Q: What are the starting sequences, and how does the binder sit?

A: The target is a Zn-ribbon domain-containing OB-fold protein from Oceanobacillus jeddahense, possibly one domain of it: MNIAISQCSNCQWEWVGEKQYCPKCLSDDYVIIESDGVGTVYSHTIIHAAPDKYKNLAPYTIALVDMTEKIRLSTRSLNESISIGDTVQITEIKNGAYIVDKVES

The starting design is a helical minibinder of 66 residues: GNEDEYEKVVSWMAKELVKLGIESKEEAEQIAKQFINNLLEMGFSMKEVRPYAKEMIENIKAQAAQ

It has no reliably predicted placement on the target. All structures and binding effects here are computed estimates, untested by experiment.

Q: The first round pairs N59L and Q63F in binder helix 3, with no established contacts to lose. Is the prediction better, worse or a tie?

A: Worse. Two polar side chains become hydrophobic, but the placement remains uncertain, so contacts offer no explanation. The starting design stays the incumbent.

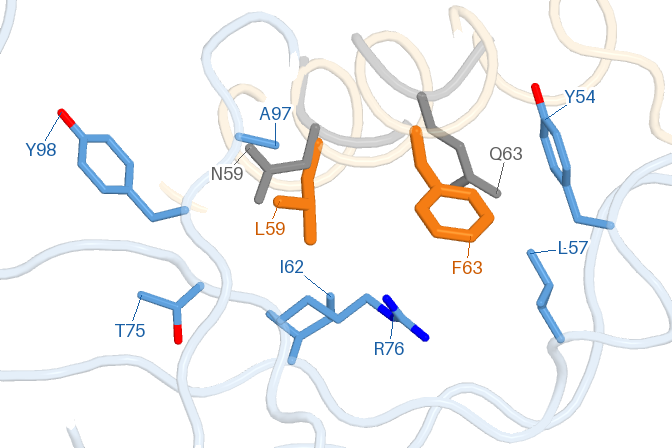
N59L and Q63F near target Y54, L57, I62 and R76, with the old binder overlaid on the new pose, old side chains gray, new ones orange and target residues blue. Each close-up shows one of several predicted models, with close polar atoms joined by dashes; the text goes by what most predictions agree on, which may be fewer bonds.

Q: I31L, in helix 2, also starts without defined contacts. Is it a weaker or stronger partner?

A: Stronger, the prediction suggests, and it becomes the incumbent. The binder now has a defined position, with L31 against target L64, R72, L73 and S74. Leucine branches farther from the backbone than isoleucine, which may suit both the helix and this surface.

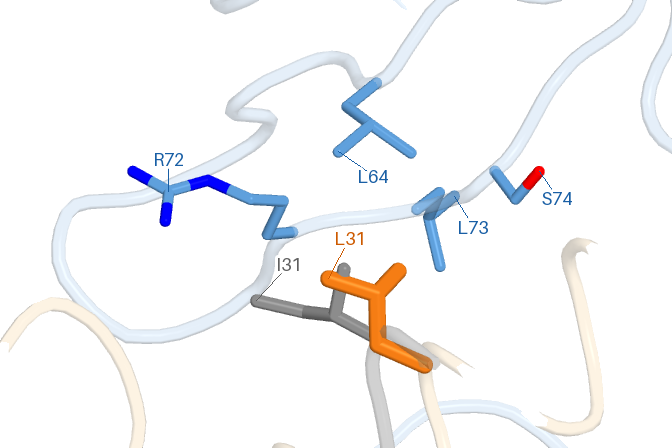
I31L with target L64, R72, L73 and S74.

Q: Binder E27, in helix 2, rests against target W13. Would E27Y hurt the grip?

A: No, predicted binding holds steady. Tyrosine keeps W13, reaches target K70 and I71, and hydrogen-bonds to the K70 and R72 backbones. Binder L31 loses target S74, possibly offsetting those gains. The substitution is not kept.

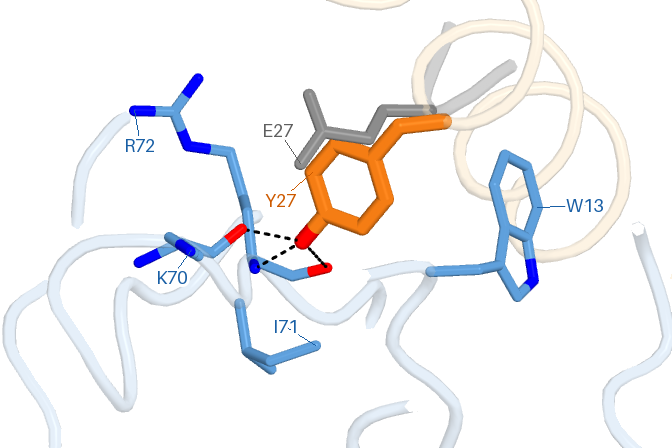
E27Y with target W13, K70, I71 and R72.

Q: Binder E55, in helix 3, packs and hydrogen-bonds with target T45. Is E55S stronger or weaker than the incumbent?

A: Neither, it is predicted on par and is set aside. Serine keeps the hydrogen bond without the packing, so glutamate's length and charge seem dispensable.

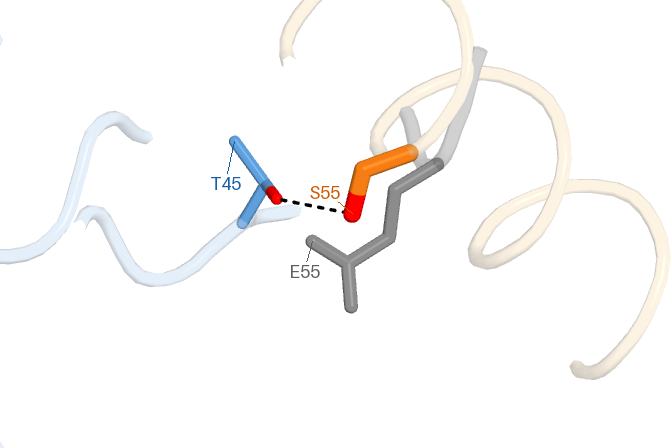
E55S with target T45.

Q: The binder's loop residue G43 grazes target P51 and Y54. How does G43L stack up?

A: Roughly level in the prediction, so glycine stays. Leucine only brushes target P51, probably burying too little surface to help.

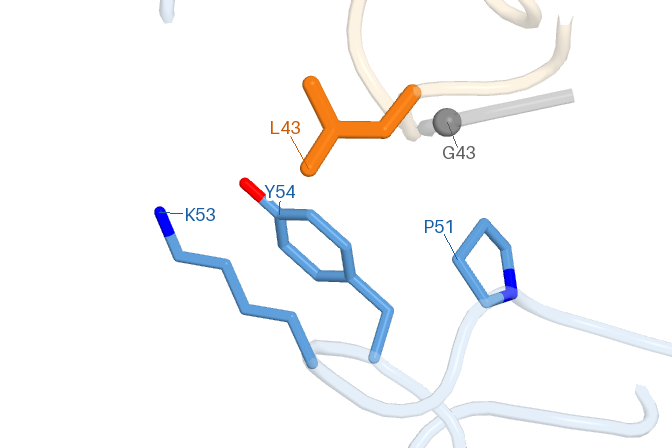
G43L with target P51, K53 and Y54.

Q: Its neighbor F44 lies against target I47, A50 and P51. Does F44H give better affinity?

A: Yes, far better predicted affinity, making it the incumbent. Histidine keeps P51 and hydrogen-bonds to target Y60, which phenylalanine's ring cannot do. Target R76 also gains a hydrogen bond from binder N38 and a salt bridge from binder E41. The smaller, polar ring may seat helix 2 better.

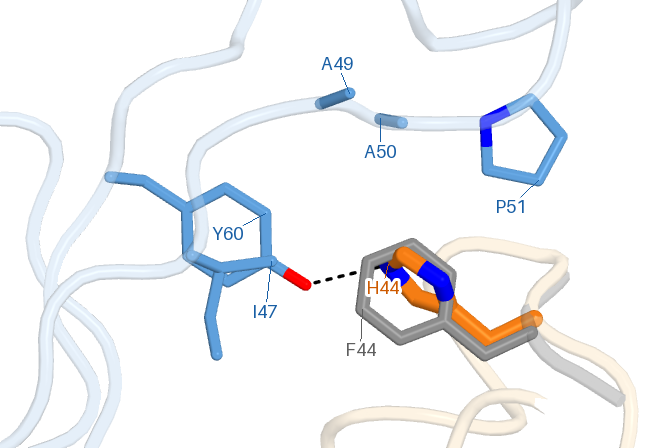
F44H with target I47, A50, P51 and Y60.

Q: Next come H44L and Y52K. Binder H44 holds target P51 and Y60, while Y52, in helix 3, contacts target I47 and bonds to the H48 backbone. Better, worse or a tie?

A: Far worse, as predicted, and the pair is dropped. The binder no longer has a dependable placement. Leucine cannot bond to Y60 and lysine replaces a packing ring with a flexible charge, so either could be responsible.

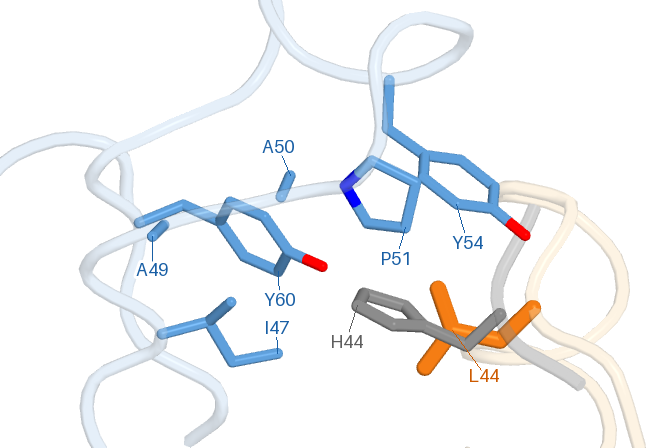
H44L with target I47, P51, Y54 and Y60.

Q: The binder's loop residue E23 forms a salt bridge with target R72. Is E23Q a weaker or stronger partner?

A: Apparently neither in the prediction, so E23 remains. Glutamine hardly reaches R72, and the bridge from binder E41 to target R76 also goes, while binder N38 gains a bond to target S74. Neither bridge looks essential.

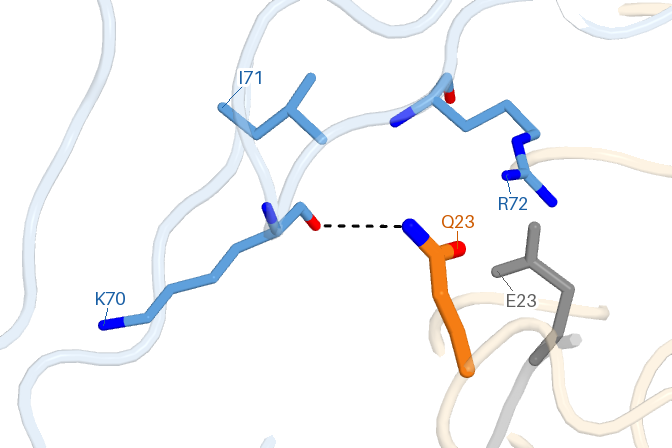
E23Q with target K70, I71 and R72.

Q: Binder N38, in helix 2, touches target I62 and hydrogen-bonds to R76 and the S74 backbone. Would N38R hurt the grip?

A: Yes, predicted binding weakens sharply, and it is discarded. Arginine turns to target A97 and the G96 backbone, while binder E41 loses target R76 and N95. A long, positive side chain probably fits poorly in this close space beside R76.

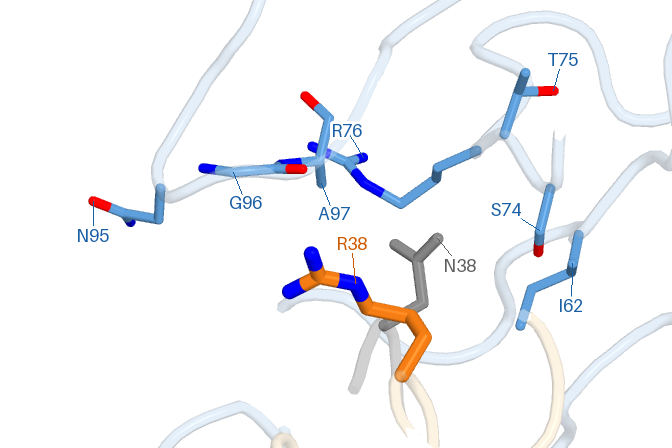
N38R with target I62, S74, R76, G96 and A97.

Q: Binder E26, in helix 2, only skims target P23. Is E26Q stronger or weaker?

A: It is predicted on par, leaving the incumbent unchanged. Glutamine makes the same faint contact, suggesting that charge matters little here.

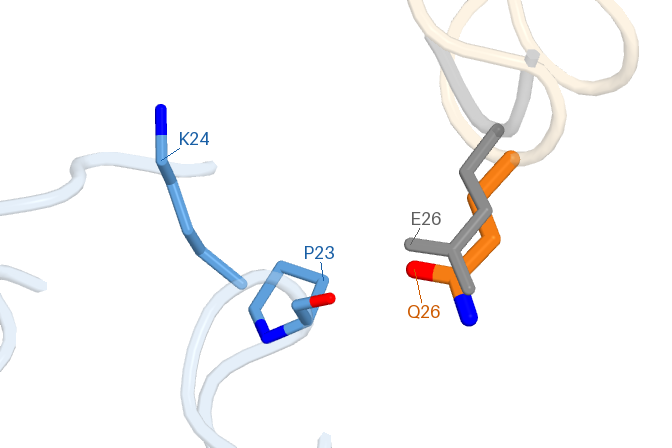
E26Q with target P23 and K24.

Q: Y52H and Q63R come together in helix 3. Binder Y52 contacts target I47 and the H48 backbone; Q63 touches target I84 and bonds to S43 and the Y42 backbone. How does the pair stack up?

A: Ahead in the prediction, and both carry forward. H52 keeps I47 but loses the backbone bond. R63 gives up S43, keeps its other contacts and lies against Y42, while binder I60 reaches target L64. The added packing may explain the gain, but neither substitution is isolated.

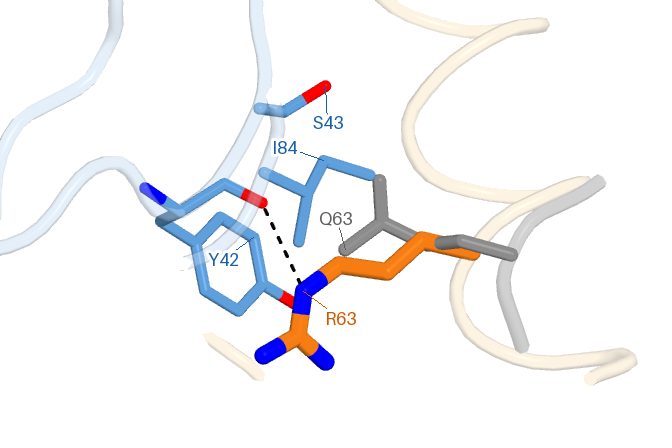
Q63R with target Y42, S43 and I84.

Q: E23F and G43I alter two binder loops, where E23 pairs with target R72 and G43 grazes target P51 and Y54. Do they give better affinity?

A: No, far poorer predicted affinity, so neither stays. F23 lies against target L64 and R72, and I43 brushes target I47, A49 and Y60. Binder H44 loses its bond to Y60, and binder M42 and L31 lose target R76 and S74, respectively. Q23 and L43 are tolerated in earlier rounds, so the bulky ring or isoleucine's branching may be shifting the binder.

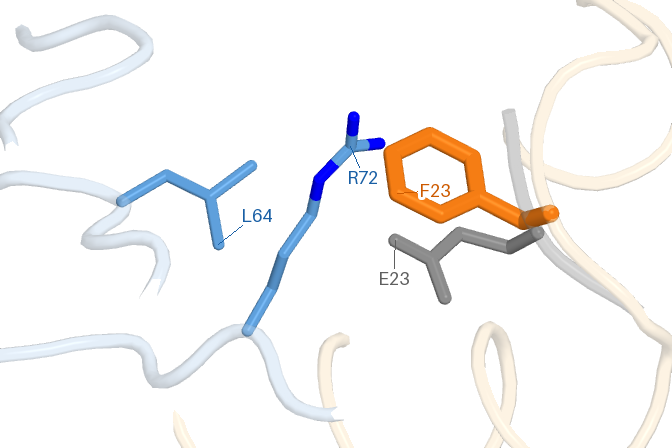
E23F with target L64 and R72.

Q: Binder M42, in helix 2, nestles among target Y54, L57, Y60 and R76. How would you tag M42R: better, worse or a tie?

A: Far worse by prediction, so methionine stays. Arginine keeps those neighbors but brings positive charge close to R76. Repulsion and burial of a charge in a largely hydrophobic pocket are the likely costs.

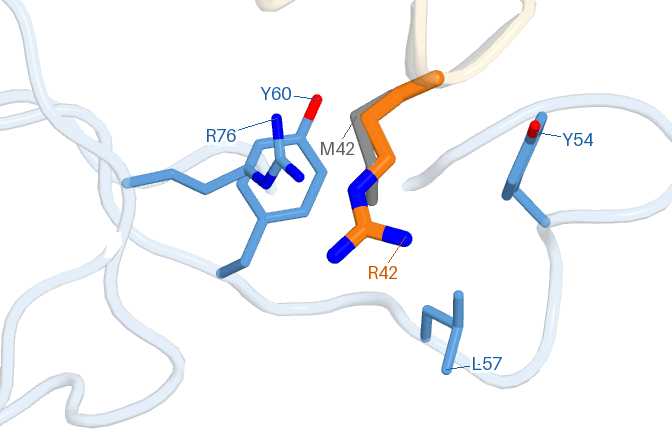
M42R with target Y54, L57, Y60 and R76.

Q: S24E sits in a binder loop and R50M in helix 3, and neither old residue contacts the target consistently. Is this a weaker or stronger partner?

A: Stronger, it is predicted, and the pair enters the incumbent. Binder E24 forms a salt bridge with target K24, while M50 makes no lasting contact. Binder E27, Q34 and N37 gain interactions with target W13, L73 and N95, respectively, though binder N38 loses a backbone bond. The bridge is a plausible cause, but M50 could contribute indirectly.

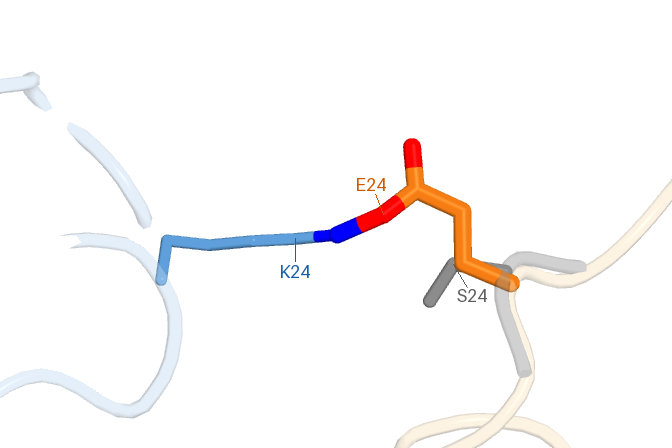
S24E with target K24.

Q: Binder E55 still hydrogen-bonds to target T45. Would E55A hurt the grip?

A: No, binding is expected to hold steady, and E55 is retained. Alanine scarcely touches T45, so even the hydrogen bond that serine preserves seems optional.

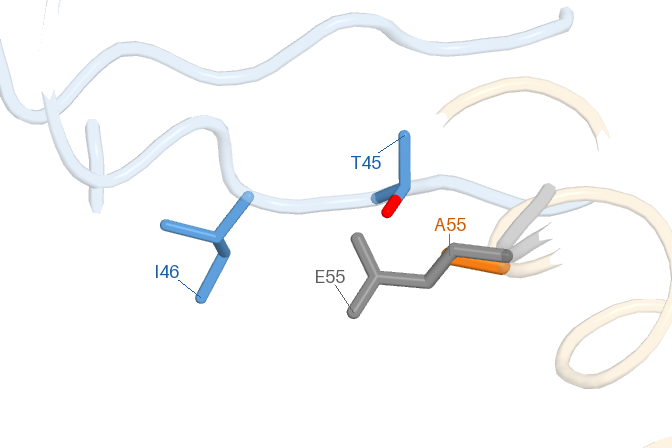
E55A with target T45 and I46.

Q: Binder E48, in helix 3, just brushes target P51. Is E48D stronger or weaker?

A: Neither, the prediction is about even, and it is not adopted. The shorter aspartate loses that marginal contact, which probably contributes little.

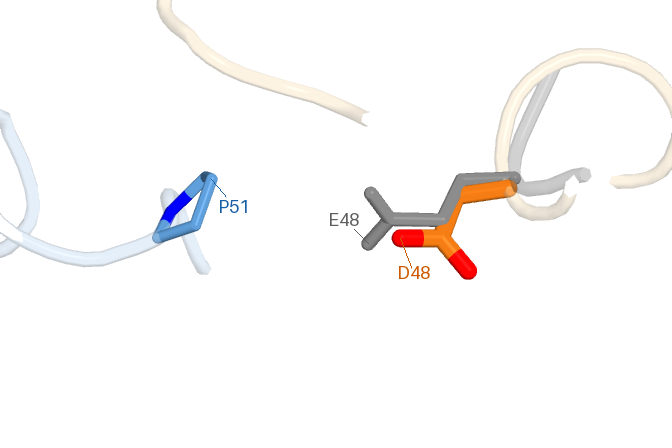
E48D with target P51.

Q: Now E27Q and N59S. Binder E27 packs and hydrogen-bonds with target W13, and N59 bonds to the target's H44 backbone. How do they stack up against the incumbent?

A: Behind it in the prediction, so both are dropped. Q27 still rests on W13 but bonds to the target's E14 backbone instead. S59 keeps its backbone bond and adds one to target S43. However, binder N37 loses target N95, and binder N38 loses packing with target S74 and T75. Helix 2 may sit less snugly, though the cause could be either substitution.

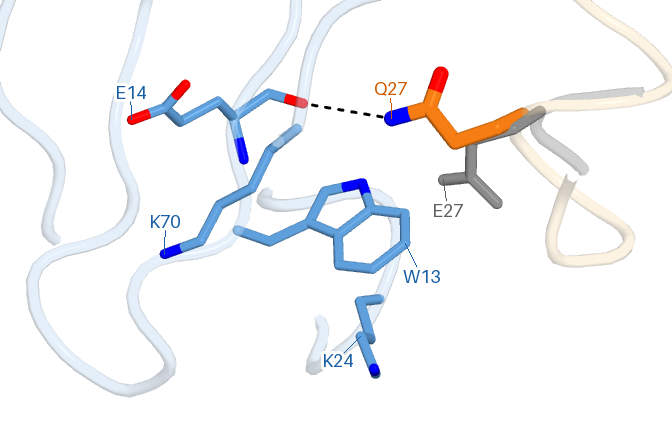
E27Q with target W13, E14, K24 and K70.

Q: Which design is best overall?

A: The one carrying S24E, I31L, F44H, R50M, Y52H and Q63R: GNEDEYEKVVSWMAKELVKLGIEEKEEAEQLAKQFINNLLEMGHSMKEVMPHAKEMIENIKARAAQ

It has a confidently modeled interface and is predicted to bind far better than the start.

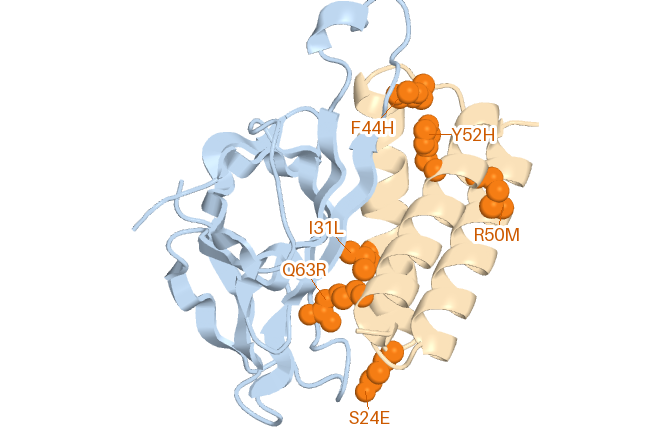
The final complex, with the target pale blue, the binder pale orange and side chains that differ from the start as orange spheres.

Q: What does this target want from a binder?

A: The predictions favor two helices laid across its strands, with hydrophobic binder residues L31, F35, L39, M56 and I60 covering the surface around target I47, I62 and L64. Of those, only position 31 is varied, and leucine beats isoleucine. They also favor a compact polar residue at binder 38, an uncharged hydrophobic one at 42, and histidine at 44 to bond with target Y60.

At the edges, binder H52 with R63 is favored as a pair, contacting target I47 and Y42, as is E24 with M50, where the glutamate meets target K24. Binder positions 26, 48 and 55 tolerate the changes tried.

The predictions argue against arginine at binder 38 or 42, near target R76, and against the pairs H44L with Y52K, E23F with G43I, and E27Q with N59S. Extra contacts seem to offer little when they disturb those already in place.